# Changing a minibinder for a Fido domain-containing protein

The target is a Fido domain-containing protein from the Microgenomates group.

Target sequence: MVSENTSELEHDVDQRIVERVCNLTHQSIYAHARLIREIGGTPGLRDESILNSAISAPFATFYNEDLHPTIFDKAGALMRSISLDHPFVDGNKRVSLTMTAAFLFEHGFALKDSLGDDGIVEFCLSIARGERTVEEIANWLRNNTDRASARSFKKIMEQLHDTASA

Starting binder: MIEELIKEFEKEVEEKGFSISDLFEALAKVAIKMKKEGVSKEEIEEVFNRILDFVKKVLKKRKNPELSEVYLAIFKLYFAEFIKILI

Modelled complex:
């Protein structure tokens, strides 16, 4: 009884993580293809296992606890892993920023409109040079995003699904 | 009817200025109206393509072209999500 219930709970958690990683992986490939088409560079994955590792990093656990507990910690891990591990042939810095911004936006946070162009570019380069920890990236993201509108992505998707059900 | 949706989107963006949250909200209003009115797949694609073209023009006015490409990529990701629900 207890071990069977524990196994079902562990299976449900693993399946949700697998679905999140699968979705983020598809998004990263899509974002890469679009960025290369617009800004140039060589398209393609460098290594599929590196991409899977980079996308999985936000959801890593240690002793059954999230290594990256907050949304900003997870975003920081994602941003760092794509930028440093180079899962793509080209465009890893831009894919890293795009994926991070999209991840935060899905959780209700948007990059500040006042964020200076030089500030974000220089910060992205510092990550690529290996100069930032996950915690430093998470803090920077926390300080440079605003809560999106209360009627933002989540509420709108709920309205759209309710309209479809009707 | 799709002309009215596109004009409303463009007017809202021009009047409220331009943030990624404002663009997303405006796009979502268009998506909700199209779903309620039951527009065809071809009309959905036309509306979204024309809205995308307008958004590209608006984003080119920003001072940081690299950041503009990032915002455009995010807009396209949500674009794809809305299309999945509508079609």
């Amino acid at each position: 009884m207890v071990s069977e219930n524990t196994s079902e709970l562990e299976h449900d958690v693993d399946q949700r993580i697998v679905e999140r990683v699968c979705n983020l992986t598809h998004q990263s490939i899509y974002a890469h293809a679009r960025l290369i088409r617009e800004i140039g560079g060589t398209p393609g994955l460098r290594d599929e296992s590196i991409l899977n590792s980079a996308i999985s990093a936000p959801f890593a656990t240690f002793y059954n606890e999230d290594l990256h507990p907050t949304i900003f910690d997870k975003a920081g891990a994602l941003m760092r892993s794509i930028s440093l591990d180079h899962p793509f042939v080209d465009g890893n810095k831009r894919v890293s920023l795009t994926m991070t911004a999209a991840f935060l936006f899905e959780h209700g946070f948007a990059l500040k409109d006042s964020l200076g162009d030089d500030g974000i570019v220089e910060f992205c380069l510092s990550i690529a040079r290996g100069e930032r920890t996950v915690e430093e990236i998470a803090n920077w993201l926390r300080n440079n995003t605003d809560r999106a509108s209360a009627r933002s992505f989540k509420k709108i998707m709920e309205q759209l699904h309710d309209t479809a059900s009707a | 009817m799709i002309e009215e949706l596109i004009k409303e989107f463009e007017k809202e963006v021009e009047e409220k200025g331009f943030s990624i949250s404002d663009l997303f909200e405006a796009l979502a209003k268009v998506a909700i109206k199209m779903k309620k009115e039951g527009v065809s797949k071809e009309e959905i694609e036309e509306v979204f393509n024309r809205i995308l073209d307008f958004v590209k023009k608006v984003l080119k006015k920003r001072k940081n072209p690299e950041l503009s490409e990032v915002y455009l990529a995010i807009f396209k990701l949500y674009f794809a999500e809305f299309i999945k629900i509508l079609i």

Every structure and binding effect described here is inferred by computation, not observed in an experiment.

## 1. Position 73

Would the binder bind better or worse after changing alanine 73 to glycine? Neither; predicted binding is similar. Ala73, in the binder's fourth helix, only grazes the target's Thr98, and glycine only grazes the target's Arg34. The methyl group seems to contribute little, and the starting design remains the baseline.

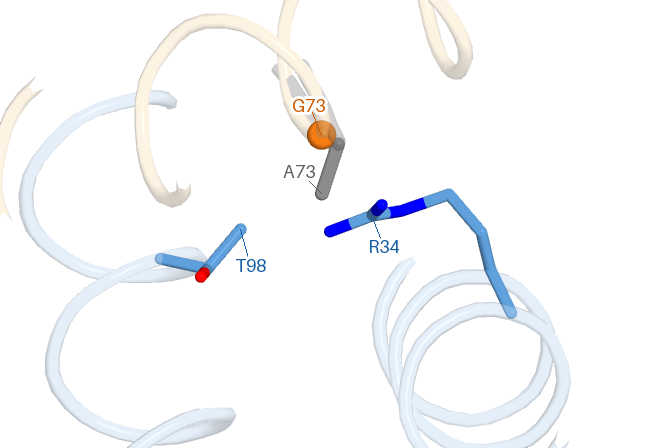
Alanine 73 to glycine near the target's Arg34 and Thr98, with the old side chain gray, the new one orange and target residues blue. Each close-up shows one of several predicted models, with close polar atoms joined by dashes; the discussion ignores those that don't recur across predictions.

## 2. Position 66

True or false: changing glutamate 66 to valine weakens binding. False; predicted binding improves, and this mutant becomes the baseline.

Glu66, early in the fourth helix, forms a salt bridge with the target's Arg94. Valine instead rests against the target's Asp117 and hydrogen-bonds to it through the backbone. Meanwhile, the binder's Glu69 takes over the salt bridge and leaves an unfavorable position near the target's Glu38. An uncharged side chain probably fits better beside the acidic Asp117.

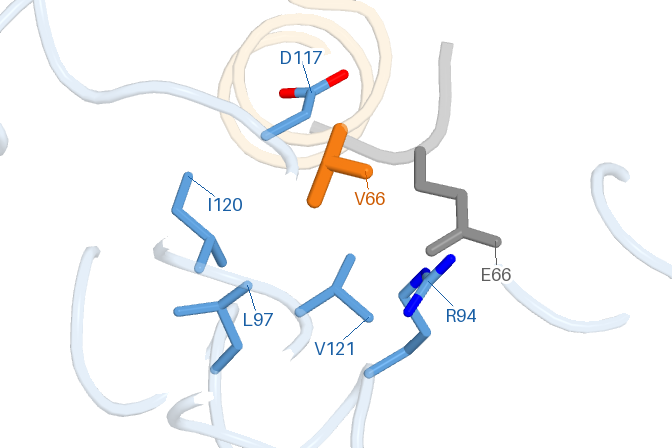
Glutamate 66 to valine, with the target's Arg94, Leu97 and Asp117.

## 3. Positions 62, 74, 77 and 82

In the model, does changing arginine 62 to methionine, isoleucine 74 to leucine, leucine 77 to valine and phenylalanine 82 to tyrosine tighten or loosen the complex? It loosens it, so the baseline stays.

Methionine cannot keep the salt bridge from the binder's third helix to the target's Asp113. Leu74 retains the target's Ala102 but loses Ala101, while Val77 and Tyr82 keep their predecessors' partners. The binder's Val66 also lets go of the target's Asp117. Any of these changes could share the blame.

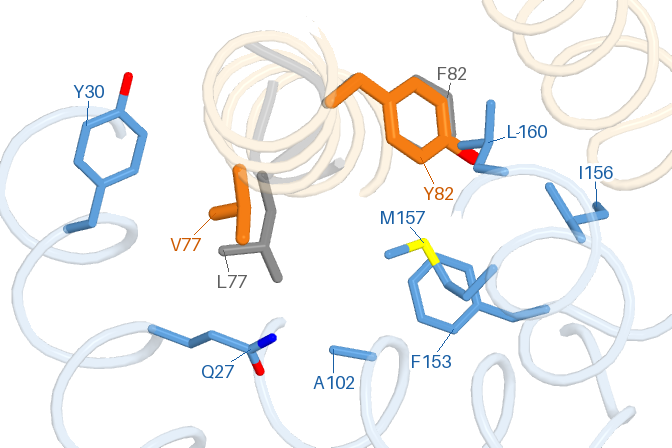
Phenylalanine 82 to tyrosine and leucine 77 to valine, with the target's Gln27, Tyr30, Met157 and Leu160.

## 4. Positions 77 and 81

Would the binder fare better or worse with leucine 77 changed to histidine and glutamate 81 to phenylalanine? Worse, the prediction says, and we keep neither.

In the fourth helix, Leu77 lies against the target's Gln27 and Tyr30, whereas histidine holds only Gln27. Position 81 goes from brushing that glutamine to packing against the target's Met157. Elsewhere, the binder's Tyr71 loses its hydrogen bond to the target's Asp113. A new hydrophobic contact, then, need not make a better design.

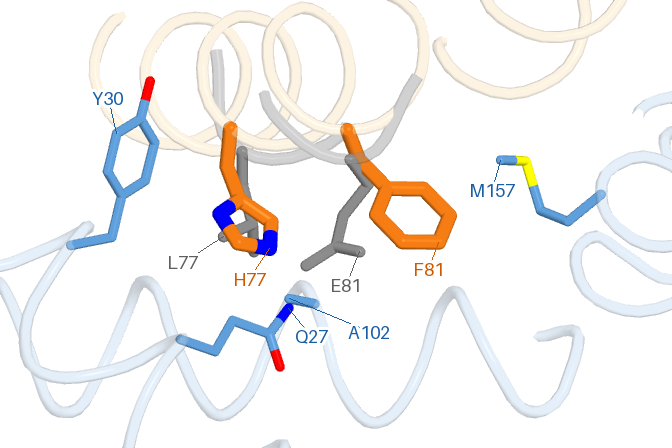
Leucine 77 to histidine and glutamate 81 to phenylalanine, with the target's Gln27, Tyr30 and Met157.

## 5. Positions 20, 32, 64 and 74

True or false: binding suffers when we change isoleucine 20 to valine, isoleucine 32 to serine, asparagine 64 to glutamate and isoleucine 74 to lysine. True; predicted binding is far worse, and the baseline stands.

The model cannot place this mutant reliably, so we can reason only from the old contacts. The binder's Ile20 meets the target's Phe105, Ile32 meets Gln159 and Leu160, and Ile74 covers Ala101 and Ala102. In a binder loop, Asn64 hydrogen-bonds to the target's backbone at Asp113 and Leu115. Shrinking hydrophobic side chains and putting charge against the alanines could both be costly.

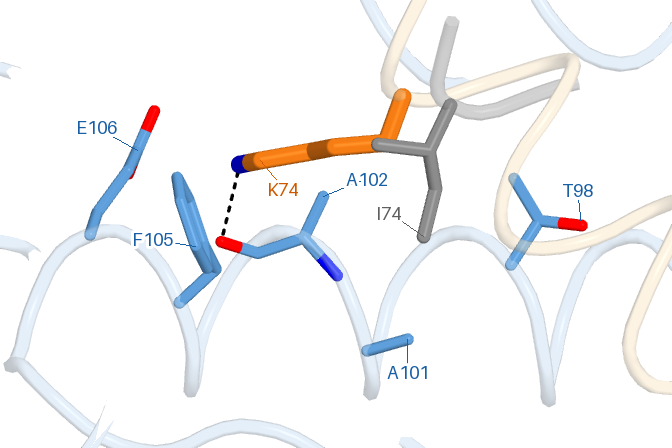
Isoleucine 74 to lysine, with the target's Ala101, Ala102 and Phe105.

## 6. Position 77

Does changing leucine 77 to alanine tighten or loosen the modelled complex? Neither; it holds about as well, and leucine stays.

Alanine gives up the packing against the target's Gln27 and Tyr30, merely skimming Gln27. The binder's Tyr71 and Phe82 pick up the target's Leu111 and Ile156, which may compensate. Leucine appears dispensable here, so lost packing at 77 is an unlikely sole explanation for mutants 3 and 4.

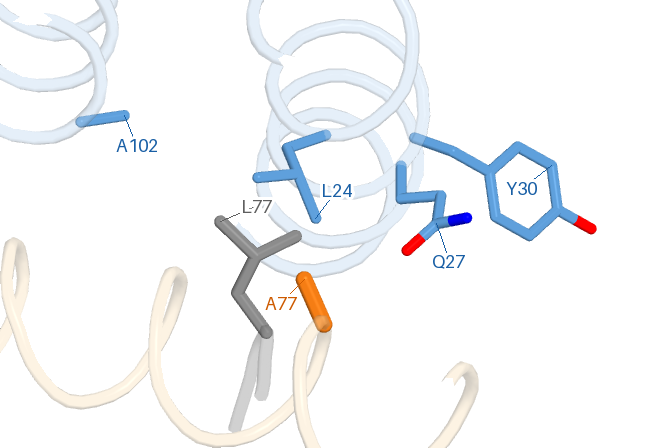
Leucine 77 to alanine, with the target's Gln27 and Tyr30.

## 7. Positions 67, 74, 81 and 82

Would binding be better or worse after changing leucine 67 to isoleucine, isoleucine 74 to glutamate, glutamate 81 to glutamine and phenylalanine 82 to methionine? Far worse, by prediction, and none is kept.

All four sit in the fourth helix, and the binder shifts on the target. Ile67 leaves the target's Leu111 and Asp113, keeps Ile120 and adds Val121. Gln81 reaches the target's Phe153, while Met82 keeps Leu160 but loses Met157. Glu74 presses a charge against the target's nonpolar Ala101 and Phe105. As in mutant 5, charge at 74 is a suspect, though it never appears alone.

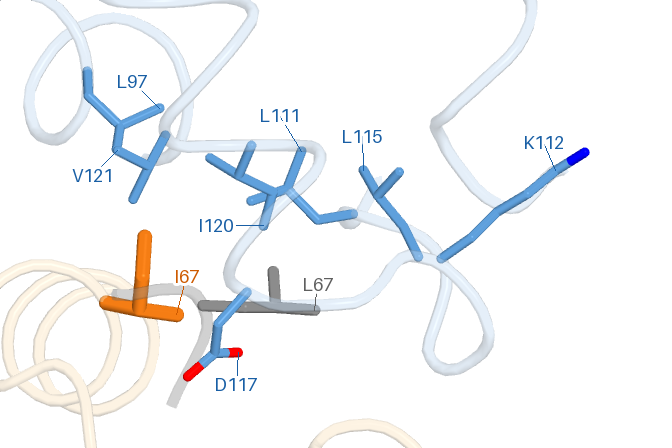
Leucine 67 to isoleucine, with the target's Leu111, Asp117, Ile120 and Val121.

## 8. Position 28

True or false: with alanine 28 changed to isoleucine, the binder no longer matches the baseline. False; it is expected to bind about as well, and alanine stays. Both side chains rest on the target's Ile156 from the second helix. The binder's Phe82 gains that same partner, but its Phe24 loses the target's Phe153, so the extra bulk seems only to redistribute packing.

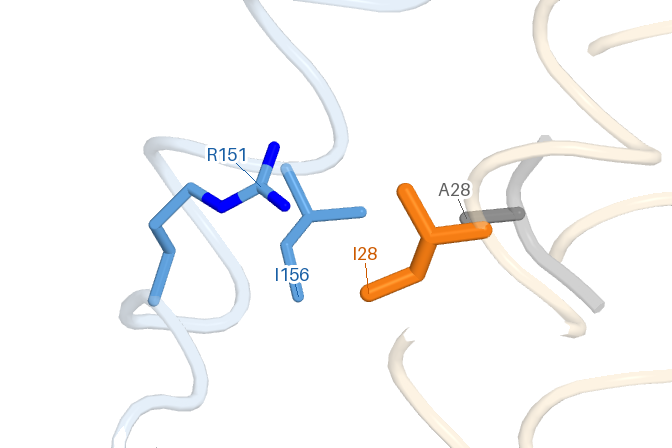
Alanine 28 to isoleucine, with the target's Arg151 and Ile156.

## 9. Positions 25, 35, 56 and 76

Does the computed complex tighten or loosen when we change glutamate 25 to glutamine, lysine 35 to asparagine, lysine 56 to tyrosine and lysine 76 to asparagine? It loosens, leaving the baseline in place.

Gln25 loses a hydrogen bond to the target's Ser152. Asn35 trades packing against the target's Thr163 and Ala164 for a hydrogen bond to the Thr163 backbone. Tyr56 settles against the target's Glu38. Asn76 escapes repulsion from the target's Arg34 but forfeits a salt bridge with Glu38. The losses apparently outweigh the gains, though we cannot apportion them.

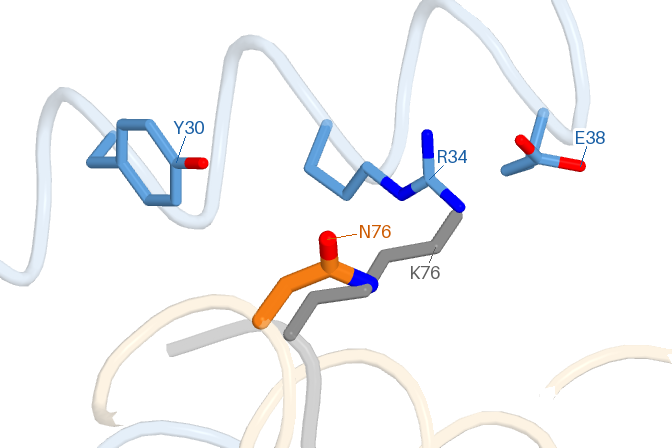
Lysine 76 to asparagine, with the target's Tyr30, Arg34 and Glu38.

## 10. Positions 20 and 69

Would the binder do better or worse with isoleucine 20 changed to leucine and glutamate 69 to glutamine? Better, in the model, and both enter the baseline.

Leu20, in the second helix, keeps the contact with the target's Phe105. Gln69 replaces the salt bridge to the target's Arg94 with a hydrogen bond, and the binder's Val70 gains packing against the target's Thr98. A neutral amide may suit a site with acidic residues nearby, but leucine could equally deserve the credit.

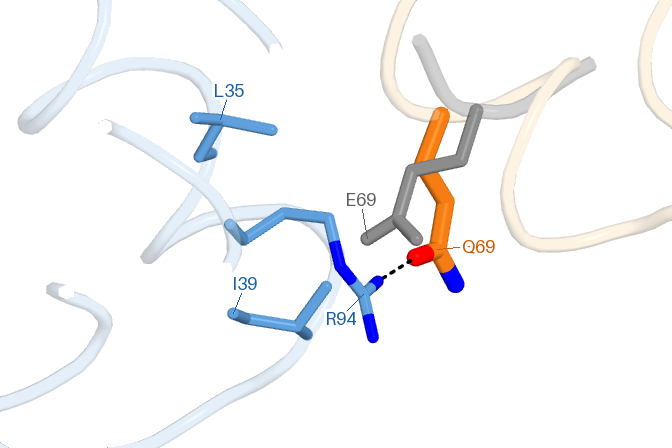
Glutamate 69 to glutamine, with the target's Leu35, Ile39 and Arg94.

## 11. Positions 28, 65, 72 and 77

True or false: changing alanine 28 to lysine, proline 65 to serine, leucine 72 to isoleucine and leucine 77 to phenylalanine weakens binding. True, as predicted here, so the baseline holds.

Ser65 hydrogen-bonds to the target's Asp117, where proline packed. Ile72 remains peripheral, and Phe77 keeps the target's Gln27 and Tyr30. Lys28 gains a hydrogen bond to the target's Gln159 but brings positive charge near Arg151, while the binder's Lys76 ends up near the target's Arg34. Repulsion may contribute.

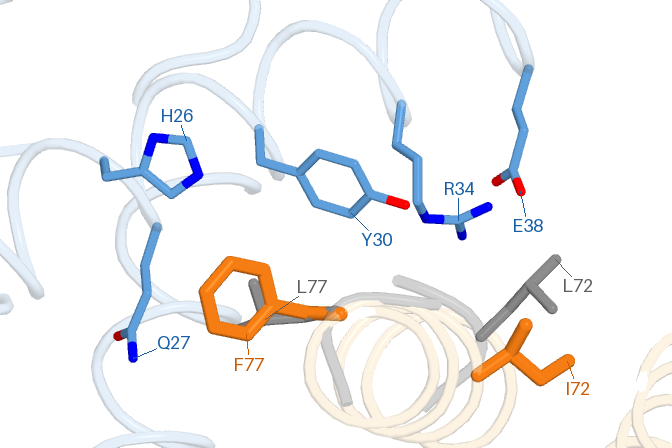
Leucine 77 to phenylalanine and leucine 72 to isoleucine, with the target's Gln27, Tyr30, Arg34 and Glu38.

## 12. Position 76

In the model, does changing lysine 76 to tyrosine tighten or loosen the complex? It tightens it, giving us a new baseline.

Lys76 lies against the target's Arg34, with a backbone hydrogen bond to the target's Tyr30. Tyrosine loses that bond but keeps the packing. An aromatic ring offers arginine a broad, uncharged face, which probably suits it better than another positive charge. Asparagine also removed the charge in mutant 9, but the accompanying changes obscure its effect.

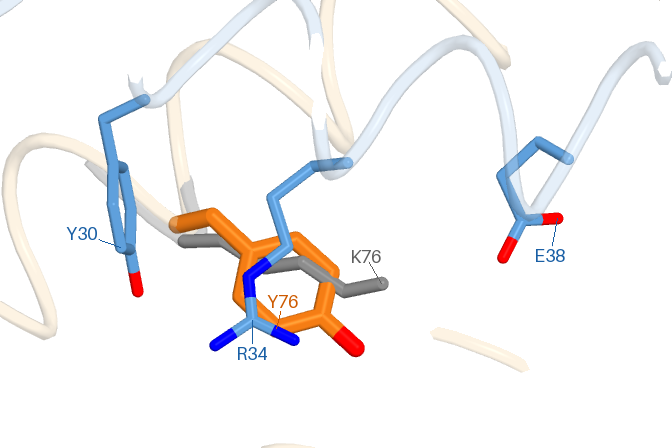
Lysine 76 to tyrosine, with the target's Tyr30, Arg34 and Glu38.

## 13. Positions 19 and 82

Would binding be better or worse after changing serine 19 to threonine and phenylalanine 82 to tyrosine? Worse, by the computation, and neither carries forward.

Loop position 19 hardly reaches the target's Asp113 either way. Tyr82 still meets the target's Met157 and Leu160, while the binder's Phe24 loses the target's Ile156. A hydroxyl may be unwelcome on this greasy patch, which would fit mutant 3, but the contacts do not settle it.

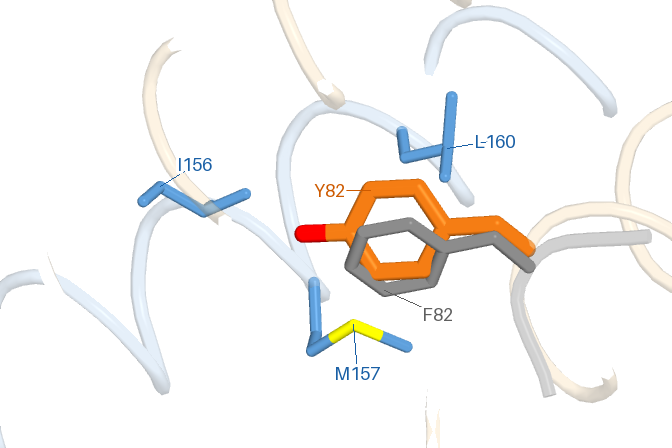
Phenylalanine 82 to tyrosine, with the target's Ile156, Met157 and Leu160.

## 14. Position 32

True or false: changing isoleucine 32 to leucine costs binding. False; predicted binding is about equal, and isoleucine stays. Leucine keeps the target's Gln159 and Leu160 and adds Ile156. Along the same helix, however, the binder's Leu20 loses the target's Phe105 and its Phe24 loses Ile156. Gains and losses seem to cancel.

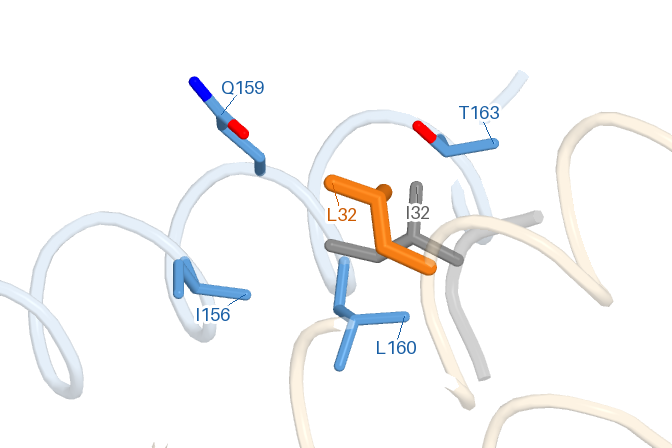
Isoleucine 32 to leucine, with the target's Ile156, Gln159 and Leu160.

## 15. Positions 25, 52, 64 and 67

Does the modelled complex tighten or loosen when we change glutamate 25 to asparagine, leucine 52 to tyrosine, asparagine 64 to glutamine and leucine 67 to isoleucine? It tightens, and all four join the baseline.

Position 25 stays marginal. Leu52, in the third helix, has no stable partner, but tyrosine reaches the target's Arg34. Gln64 moves its backbone partner from the target's Leu115 to Asp117. Ile67 gives up the target's Leu111, keeps Ile120 and hydrogen-bonds to Asp117 through its backbone. The binder's Lys56 also gains a salt bridge with the target's Glu38.

No single change can claim the improvement. Notice that Ile67 also appears in mutant 7: a group's result says little about each member.

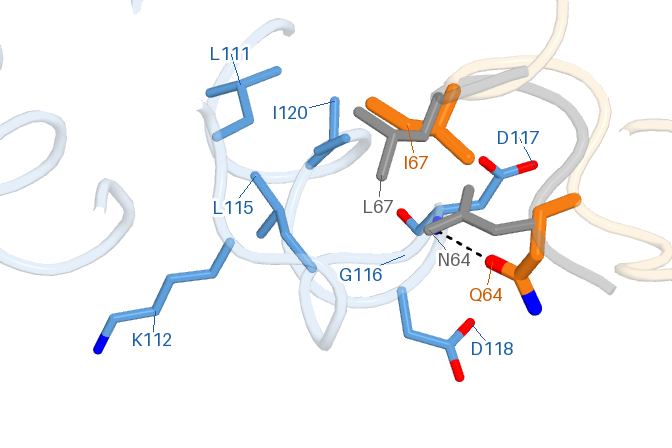
Leucine 67 to isoleucine and asparagine 64 to glutamine, with the target's Leu111, Leu115, Asp117 and Ile120.

## 16. Positions 25 and 28

Would the binder bind better or worse with asparagine 25 changed to histidine and alanine 28 to glutamate? Worse, the model suggests, so we keep the baseline.

His25 packs against the target's Ala150, and Glu28 adds a salt bridge with Arg151 while retaining Ile156. The binder's Val70 loses the target's Arg94, but the contacts offer no clear explanation. Since lysine at 28 also appears in a poorer mutant, charge of either sign may sit badly against Ile156.

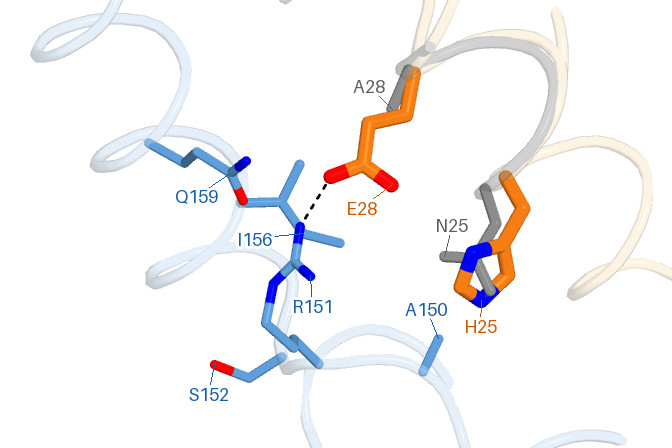
Alanine 28 to glutamate and asparagine 25 to histidine, with the target's Ala150, Arg151 and Ile156.

## What does this target want?

The best design is mutant 15, which combines its own changes with those of mutants 2, 10 and 12. It is predicted to bind far better than the start, with a confidently modelled interface.

Final binder: MIEELIKEFEKEVEEKGFSLSDLFNALAKVAIKMKKEGVSKEEIEEVFNRIYDFVKKVLKKRKQPVISQVYLAIFYLYFAEFIKILI

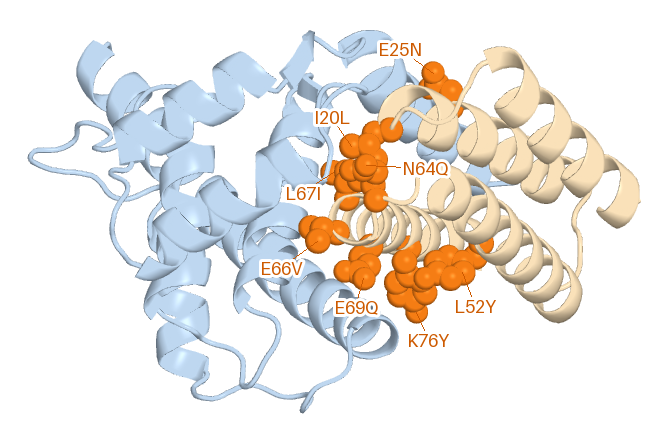
The final complex, with the target pale blue, the binder pale orange and side chains that differ from the start as orange spheres.

The predictions favor hydrophobic packing from the binder's second and fourth helices. Its Leu20, Phe24 and Tyr78 gather at the target's Phe105; Ala31, Ile32, Phe82 and Ile85 surround the target's Leu160; and Val70 and Ile74 cover the target's Leu97, Thr98, Ala101 and Ala102.

Around the polar residues, they favor mostly neutral partners. The binder's Gln64, Val66 and Ile67 engage the target's Asp117, its Gln69 hydrogen-bonds to Arg94, and its Tyr52 and Tyr76 lie against Arg34. The binder's Lys56 supplies a positive charge for the target's Glu38. Only Val66 and Tyr76 show their benefit as single changes.

The predictions tolerate glycine at binder position 73, alanine at 77, isoleucine at 28 and leucine at 32. With the caution that this evidence comes from combined changes, they favor keeping Ile74 and Phe82 and avoiding charge at 28 and, above all, at 74.